Client: The target is a HicA family toxin from a type II toxin-antitoxin system, and the binder is a nanobody.

Target sequence: MGALSNVSIAQFRAVLTMLGLRCVRTKGGHEAWQEEGMFRPVIFQTHVDPVPEFIIRSNIRTLGITREEFIRLLNS

Starting nanobody: EVQLVESGGGLVQPGRSLTLSCAASGFSVDYQRGGWYRQAPGKQRELVAAININETDYADSVKGRFTISRDNAKNSIYLQMNSLRPEDTALYYCAAMDFSRYEKYWGQGTQVTVSS

Folding the sequences together gives this model.
């Protein structure tokens, strides 16, 4: 089971906060998180916990960090 | 000591090109999120172009005309601005996120004026 398969919504929000993002919209069971230097927000469903792994992988790409850096932030 | 220093701004005629440079010191631009922003008089600052390890992206108003790039050997981020228009007139800022410290750094800005 991969390190990305059991990331809770709370853990994900914590990592986004460490990276300087803030929640900019909540609509339809989704949160959108962004900081000023991003054209596309990170988006995830708030009723699906843990966050599906493919959503985590997609958002790591949007964040512009490595998988290893994301895991380090999860464990900090 | 972290610094971002922009250069390359100036007064140019519509339809001409400029290249903006952003030289970083005190951290590496490799693996970092970087971007160019602009602020015209009386308007809010807007993101113009962004770069990270995976992709580049642009504001709709500049797509096809502007190109952001990074040169890791020179520790610099660039903005190539082609087909300049009067509405591109603004103070242009470079910014970068340093993921090792989770801090965002800003340059002082360089003025671009497009006028006949």
């Amino acid at each position: 089971m991969g390190a990305l398969s059991n990331v809770s919504i709370a853990q994900f929000r914590a990592v986004l906060t460490m990276l300087g993002l803030r929640c900019v919209r909540t609509k339809g069971g989704h949160e959108a998180w962004q900081e000023e230097g991003m054209f596309r927000p990170v988006i995830f469903q708030t009723h699906v916990d843990p966050v599906p792994e493919f959503i985590i992988r997609s958002n790591i790409r949007t964040l512009g960090i490595t998988r290893e850096e994301f895991i380090r932030l999860l464990n900090s | 000591e972290v610094q971002l220093v922009e250069s390359g701004g100036g007064l140019v005629q519509p339809g001409r090109s400029l290249t903006l440079s952003c030289a970083a010191s005190g951290f590496s631009v490799d693996y970092q999120r970087g971007g160019w922003y602009r602020q015209a008089p009386g308007k809010q600052r807007e993101l113009v172009a962004a770069i990270n390890i995976n992709e580049t992206d642009y504001a709709d108003s500049v797509k096809g005309r502007f190109t952001i790039s990074r040169d890791n050997a020179k520790n610099s981020i660039y903005l190539q601005m082609n087909s300049l228009r009067p509405e591109d007139t603004a103070l242009y800022y470079c910014a970068a996120m340093d993921f090792s410290r989770y801090e965002k750094y800003w340059g002082q800005g360089t003025q671009v004026t497009v006028s006949s």

Where do they meet?

Consultant: The site spans the target's E35 to F39 stretch, its G64 to T66 loop and neighbouring helices. Numbering is sequential along each chain, without an antibody scheme. All structures and binding changes here are computed predictions rather than observations. Each trial is compared with the parent sequence, the best design so far.

Client: The first trial is I53->H. In the binder's CDR2, I53 rests against target G64, I65 and T66.

Consultant: The variant is expected to be a weaker binder. Histidine finds no lasting contact, and binder N54 and E55 lose theirs, suggesting that the surrounding loop is disturbed.

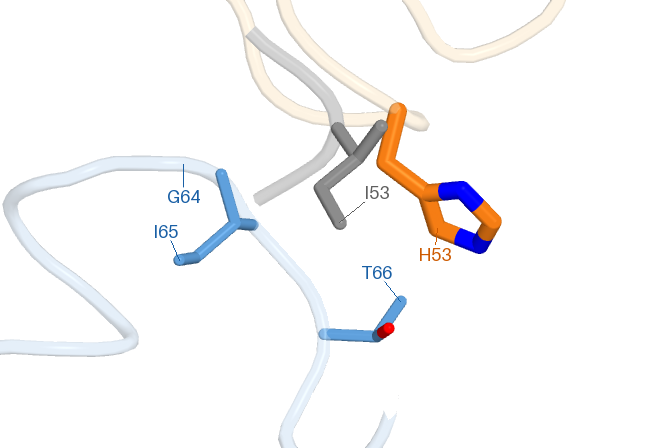
I53->H beside target G64, I65 and T66, with the old side chain gray, the new one orange and target residues blue. In every panel, a dashed line is a polar contact in that particular model; the description keeps to bonds found in a majority of the models.

Client: What about N54->E with Y58->F? N54 touches target R61 and hydrogen-bonds to its backbone, while Y58 grazes target F39.

Consultant: A weaker binder is expected. E54 trades that hydrogen bond for a salt bridge with R61, and F58 stays peripheral. Binder F99 gains contacts while I53 loses target G64, but neither edit's effect is isolated.

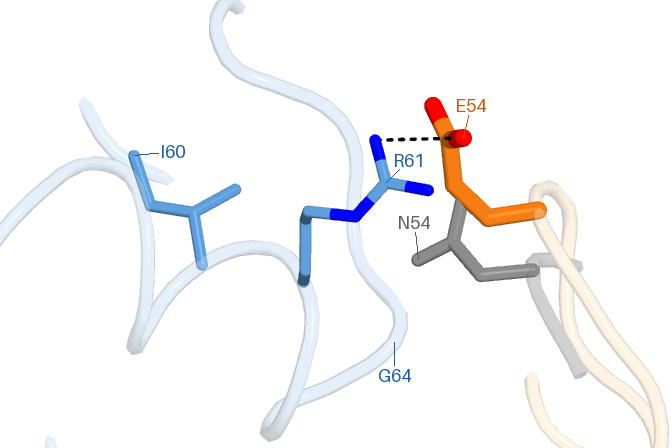
N54->E near target I60, R61 and G64.

Client: And R33->D in CDR1? R33 forms a salt bridge with target E35, lies against M38 and hydrogen-bonds to the L63 backbone.

Consultant: This is expected to be a much weaker binder, and no reliable binding arrangement emerges. Aspartate probably cannot span those partners and may repel E35.

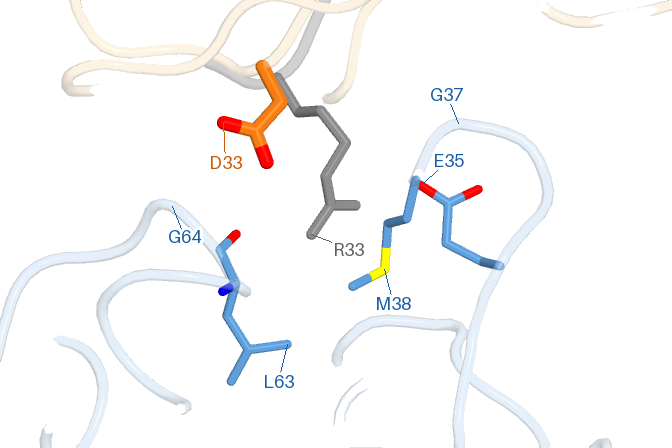
R33->D laid onto the parent's pose, with target E35, G37, M38, L63 and G64.

Client: In CDR3, F99 sits against target L19 and I65. What does F99->R do?

Consultant: Predicted binding is about the same, so F99 stays. Arginine meets target E69 instead, and binder R33 adds contact with E35, perhaps offsetting the lost hydrophobic packing.

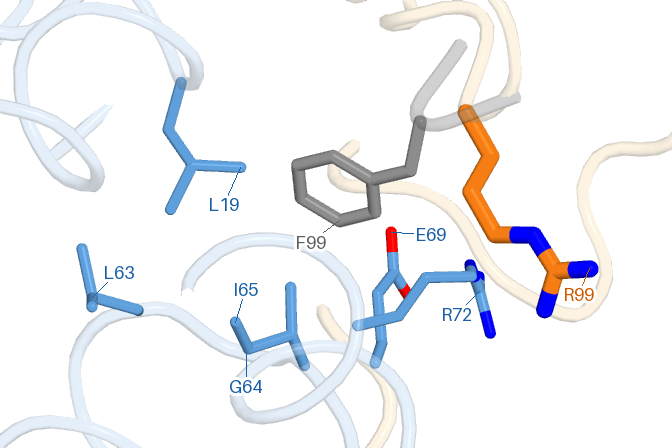
F99->R among target L19, L63, G64, I65, E69 and R72.

Client: How about N54->D alone, where asparagine bonds to the target's R61 backbone?

Consultant: It is expected to be a weaker binder. D54 holds no steady contact, plausibly because its side chain, unlike asparagine's, cannot donate a hydrogen bond.

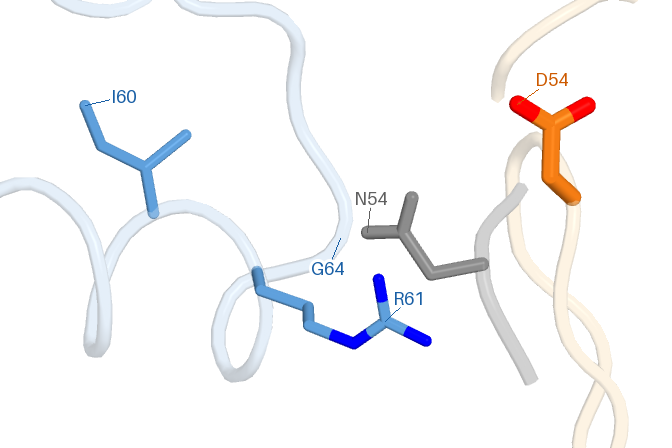
N54->D with target I60, R61 and G64.

Client: And N54->Y, at that same contact with R61?

Consultant: That is expected to be a stronger binder and becomes the parent sequence. Y54 lies along target R61, G64 and I65 and hydrogen-bonds to the I65 backbone, although binder I53 loses G64. Tyrosine likely suits this loop by combining a broad ring with a polar hydroxyl.

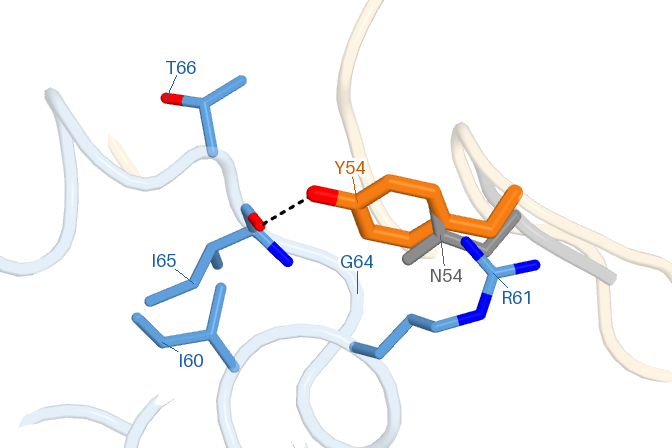
N54->Y beside target I60, R61, G64, I65 and T66.

Client: I53 now touches target I65 and T66. What happens with I53->Y?

Consultant: An equally strong binder is expected, more or less, and I53 is retained. Tyrosine contacts only T66, which may be enough here.

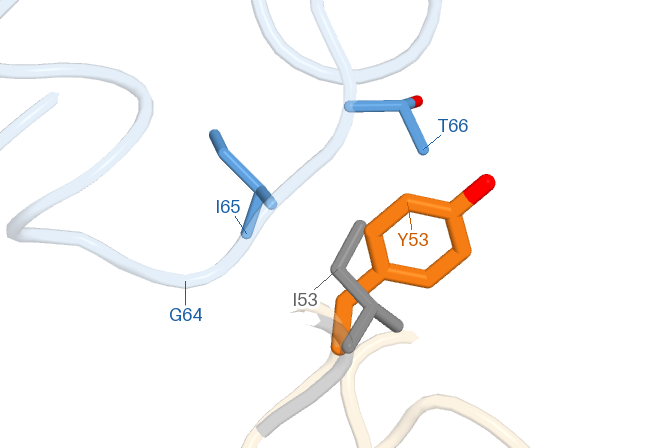
I53->Y near target G64, I65 and T66.

Client: Next is E55->G. Binder E55 forms a salt bridge with target R40.

Consultant: Expected binding hardly moves, and the edit is not kept. Glycine gives up the bridge, which apparently contributes little, as is common for charge pairs exposed to water.

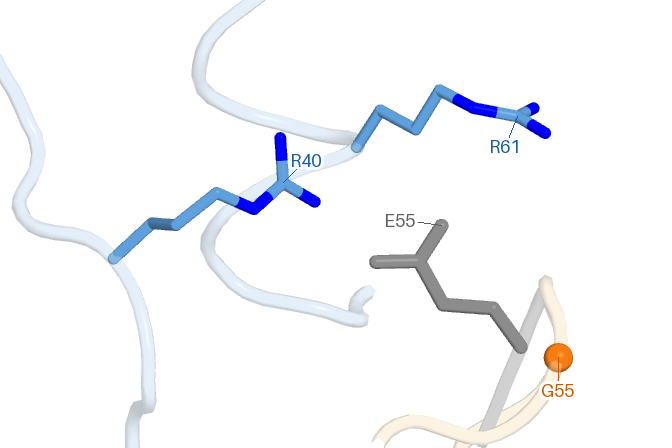
E55->G with target R40 and R61.

Client: What about S28->D, at a CDR1 position with no lasting target contact?

Consultant: The prediction is a comparable binder, so S28 remains. Aspartate also makes no contact, and its charge is probably too distant to matter.

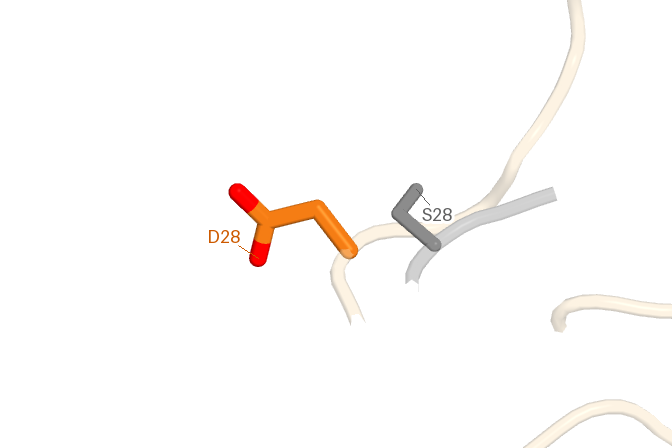
S28->D, with no target residue close enough to draw.

Client: Now Y58->G with Y102->H. Y58 skims target F39, while Y102 in CDR3 hydrogen-bonds to target R72 and touches L73.

Consultant: Together they are expected to make a stronger binder, and both enter the parent sequence. H102 loses the R72 bond, keeps L73 and reaches target M18. G58 remains marginal, and binder F99 gains target G64. The smaller ring may fit these helices better, but either edit could be responsible.

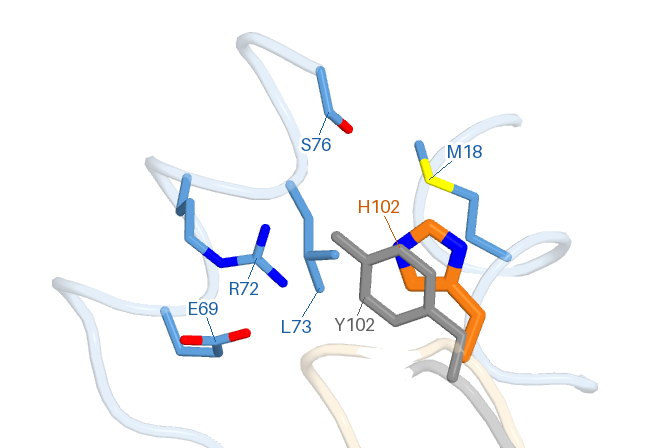
Y102->H among target M18, E69, R72, L73 and S76.

Client: What of R33->T with M97->L? R33 engages target E35, M38 and L63, while M97 in CDR3 brushes L19 and E35.

Consultant: A far weaker binder is expected. T33 only grazes target L63 and G64, L97 has no stable partner, and binder F99 loses G64 and E69. Losing arginine is the likely cause, given R33->D, though M97->L may contribute.

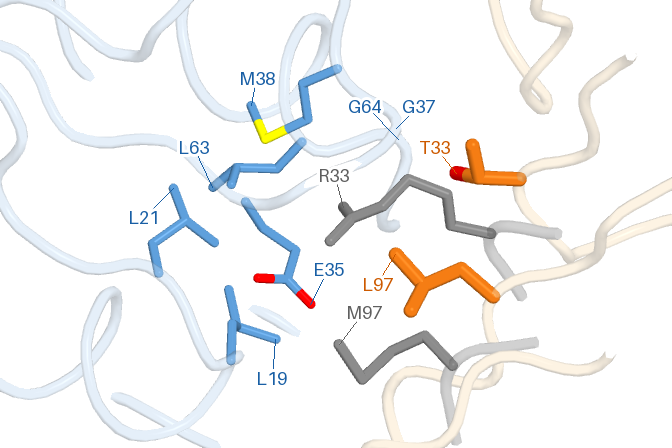
R33->T and M97->L with target L19, L21, E35, G37, M38, L63 and G64.

Client: And I53->S? In this parent sequence, isoleucine rests on target T66.

Consultant: The result is expected to be a much weaker binder. Serine scarcely reaches G64 and T66, and binder F99 loses G64. Since tyrosine is tolerated and histidine is unfavorable, position 53 seems to need a sizeable nonpolar surface.

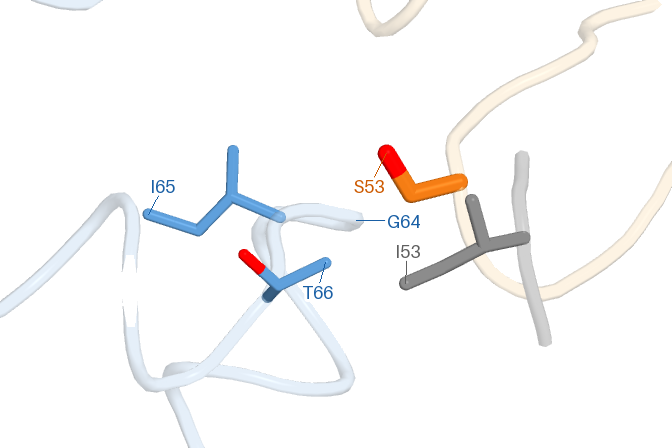
I53->S beside target G64, I65 and T66.

Client: This trial pairs G58->N with F99->S. G58 lightly touches target F39, and F99 contacts L19, G64, I65 and E69.

Consultant: The pair is predicted to give a weaker binder. N58 remains peripheral. S99 keeps E69 and makes a backbone hydrogen bond to target R72, but binder R33 loses M38 and L63. Reduced packing may explain it, though the edits are not separated.

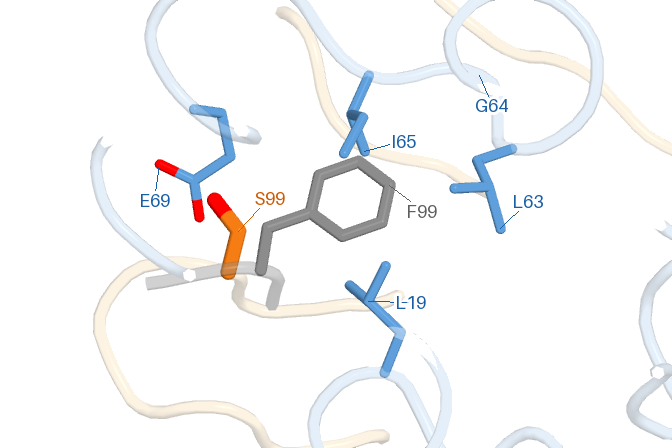
F99->S near target L19, L63, G64, I65 and E69.

Client: What if F99->R, at those same contacts, comes with D57->P? Binder D57 lies against target F39.

Consultant: That combination is expected to be a far weaker binder. P57 still meets F39, R99 touches E69 but approaches the target's positive R72, and binder R33 and H102 lose M38 and M18, respectively. F99->R alone is neutral in an earlier parent, so proline may strain the backbone, though charge repulsion could also matter here.

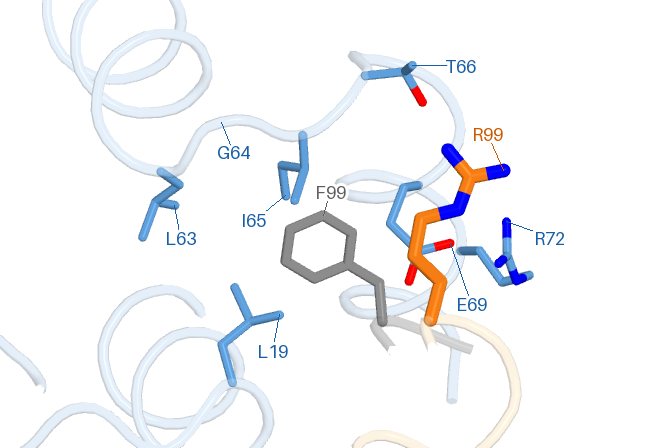
F99->R among target L19, L63, G64, I65, T66, E69 and R72.

Client: How about Y54->H with K104->Y? Y54 covers target R61, G64 and I65, and K104 in CDR3 forms a salt bridge with target E35.

Consultant: The expectation is a much weaker binder. H54 retains the backbone bond but loses packing against I65. Y104 touches and hydrogen-bonds to E35 without pairing charges, and binder Y37 loses target G37. Both edits plausibly cost something.

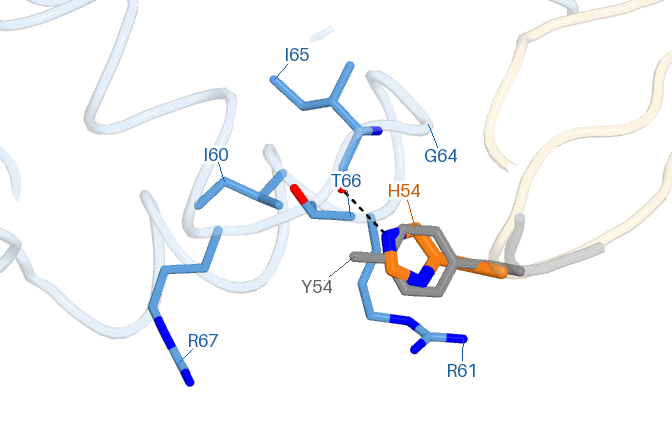
Y54->H with target I60, R61 and G64 through R67.

Client: A50 in CDR2 touches target F39. What does A50->L do?

Consultant: It is expected to make a weaker binder. Leucine still meets F39, but binder R33 loses target M38, so the added bulk may nudge the surfaces apart.

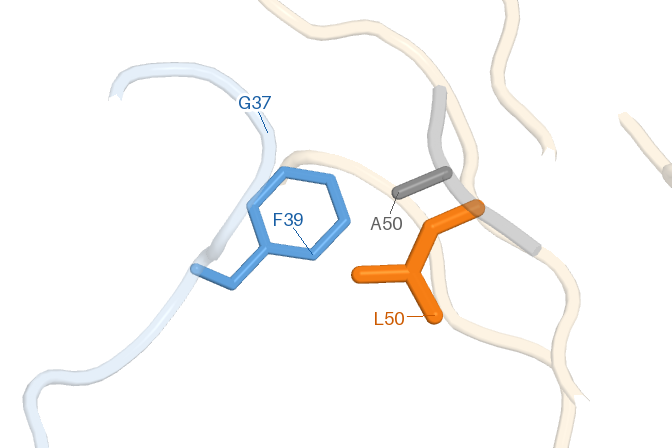
A50->L beside target G37 and F39.

Client: And A50->K, facing the same F39?

Consultant: Here a far weaker binder is predicted. The F39 contact persists, while binder R33 loses M38 and F99 loses G64. Lysine probably adds the cost of burying a charge to the crowding.

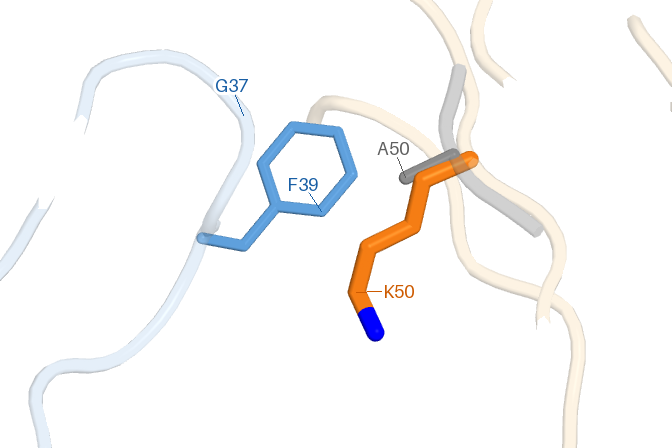
A50->K beside target G37 and F39.

Client: What about Y54->R? Tyrosine contacts target R61, G64 and I65, including the I65 backbone bond.

Consultant: This variant is expected to be a much weaker binder. R54 keeps only R61, and binder F99 loses G64 and E69. A flexible, positive side chain beside another arginine seems a poor substitute for the ring.

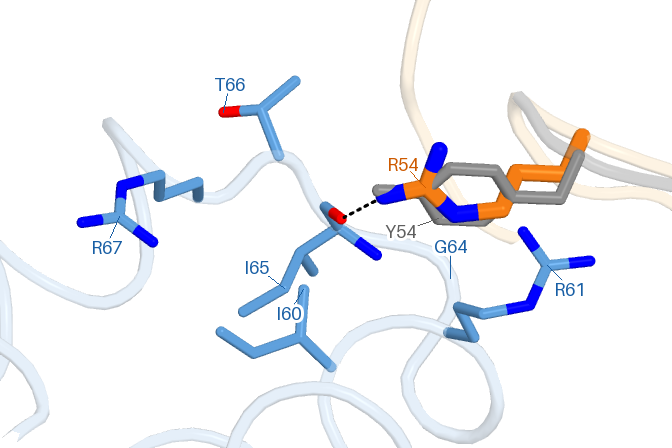
Y54->R near target I60, R61 and G64 through R67.

Client: And N52->T in CDR2, where asparagine sits against target G64?

Consultant: A stronger binder is expected, and the edit is carried forward. Threonine also touches G64, so the contacts do not explain the gain.

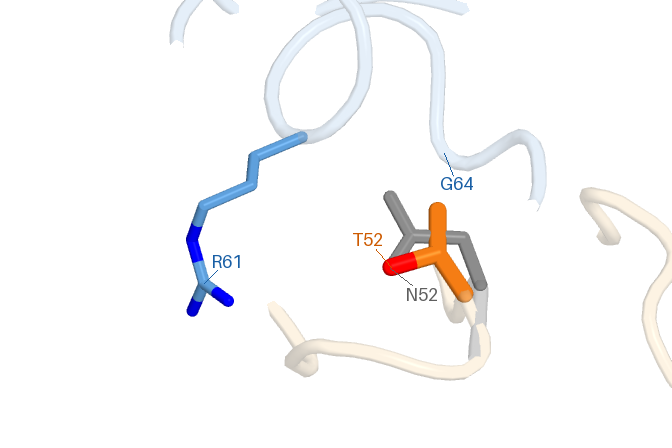
N52->T with target R61 and G64.

Client: Which design ranks best overall?

Consultant: The one carrying N52->T, N54->Y, Y58->G and Y102->H. It is expected to be a much stronger binder than the start, with a confidently modelled interface.

Its sequence is: EVQLVESGGGLVQPGRSLTLSCAASGFSVDYQRGGWYRQAPGKQRELVAAITIYETDGADSVKGRFTISRDNAKNSIYLQMNSLRPEDTALYYCAAMDFSRHEKYWGQGTQVTVSS

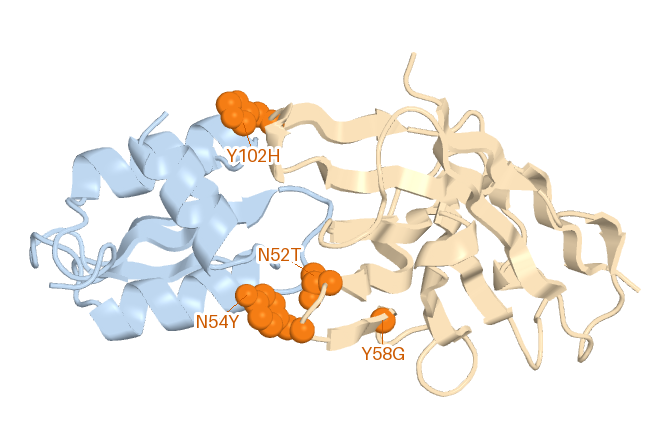
The final complex, with the target pale blue, the binder pale orange and side chains that differ from the start as orange spheres.

Client: So what does this target want from a binder?

Consultant: The predictions favor positive side chains facing its acidic patch: binder R33 and K104 at target E35, and R45 at E36. R33 also reaches M38 and L63, and both variants replacing it fare much worse. Binder Y37, L47, A59 and W106 cover target E36 to F39, although they, like R45, are never varied.

Along the target's G64 to T66 loop, the predictions favor threonine at binder position 52, a sizeable hydrophobic side chain at 53 and tyrosine at 54. Opposite target F39, they favor a small alanine at 50. Binder F99 and H102 meet target L19, I65 and M18, though arginine can be tolerated at 99, and H102 is supported only together with G58.

They argue against shortening R33, adding bulk or charge at 50, placing serine or histidine at 53, and putting a charge at 54. Proline at 57, serine at 99 and tyrosine at 104 are also suspect, though each appears only alongside another edit.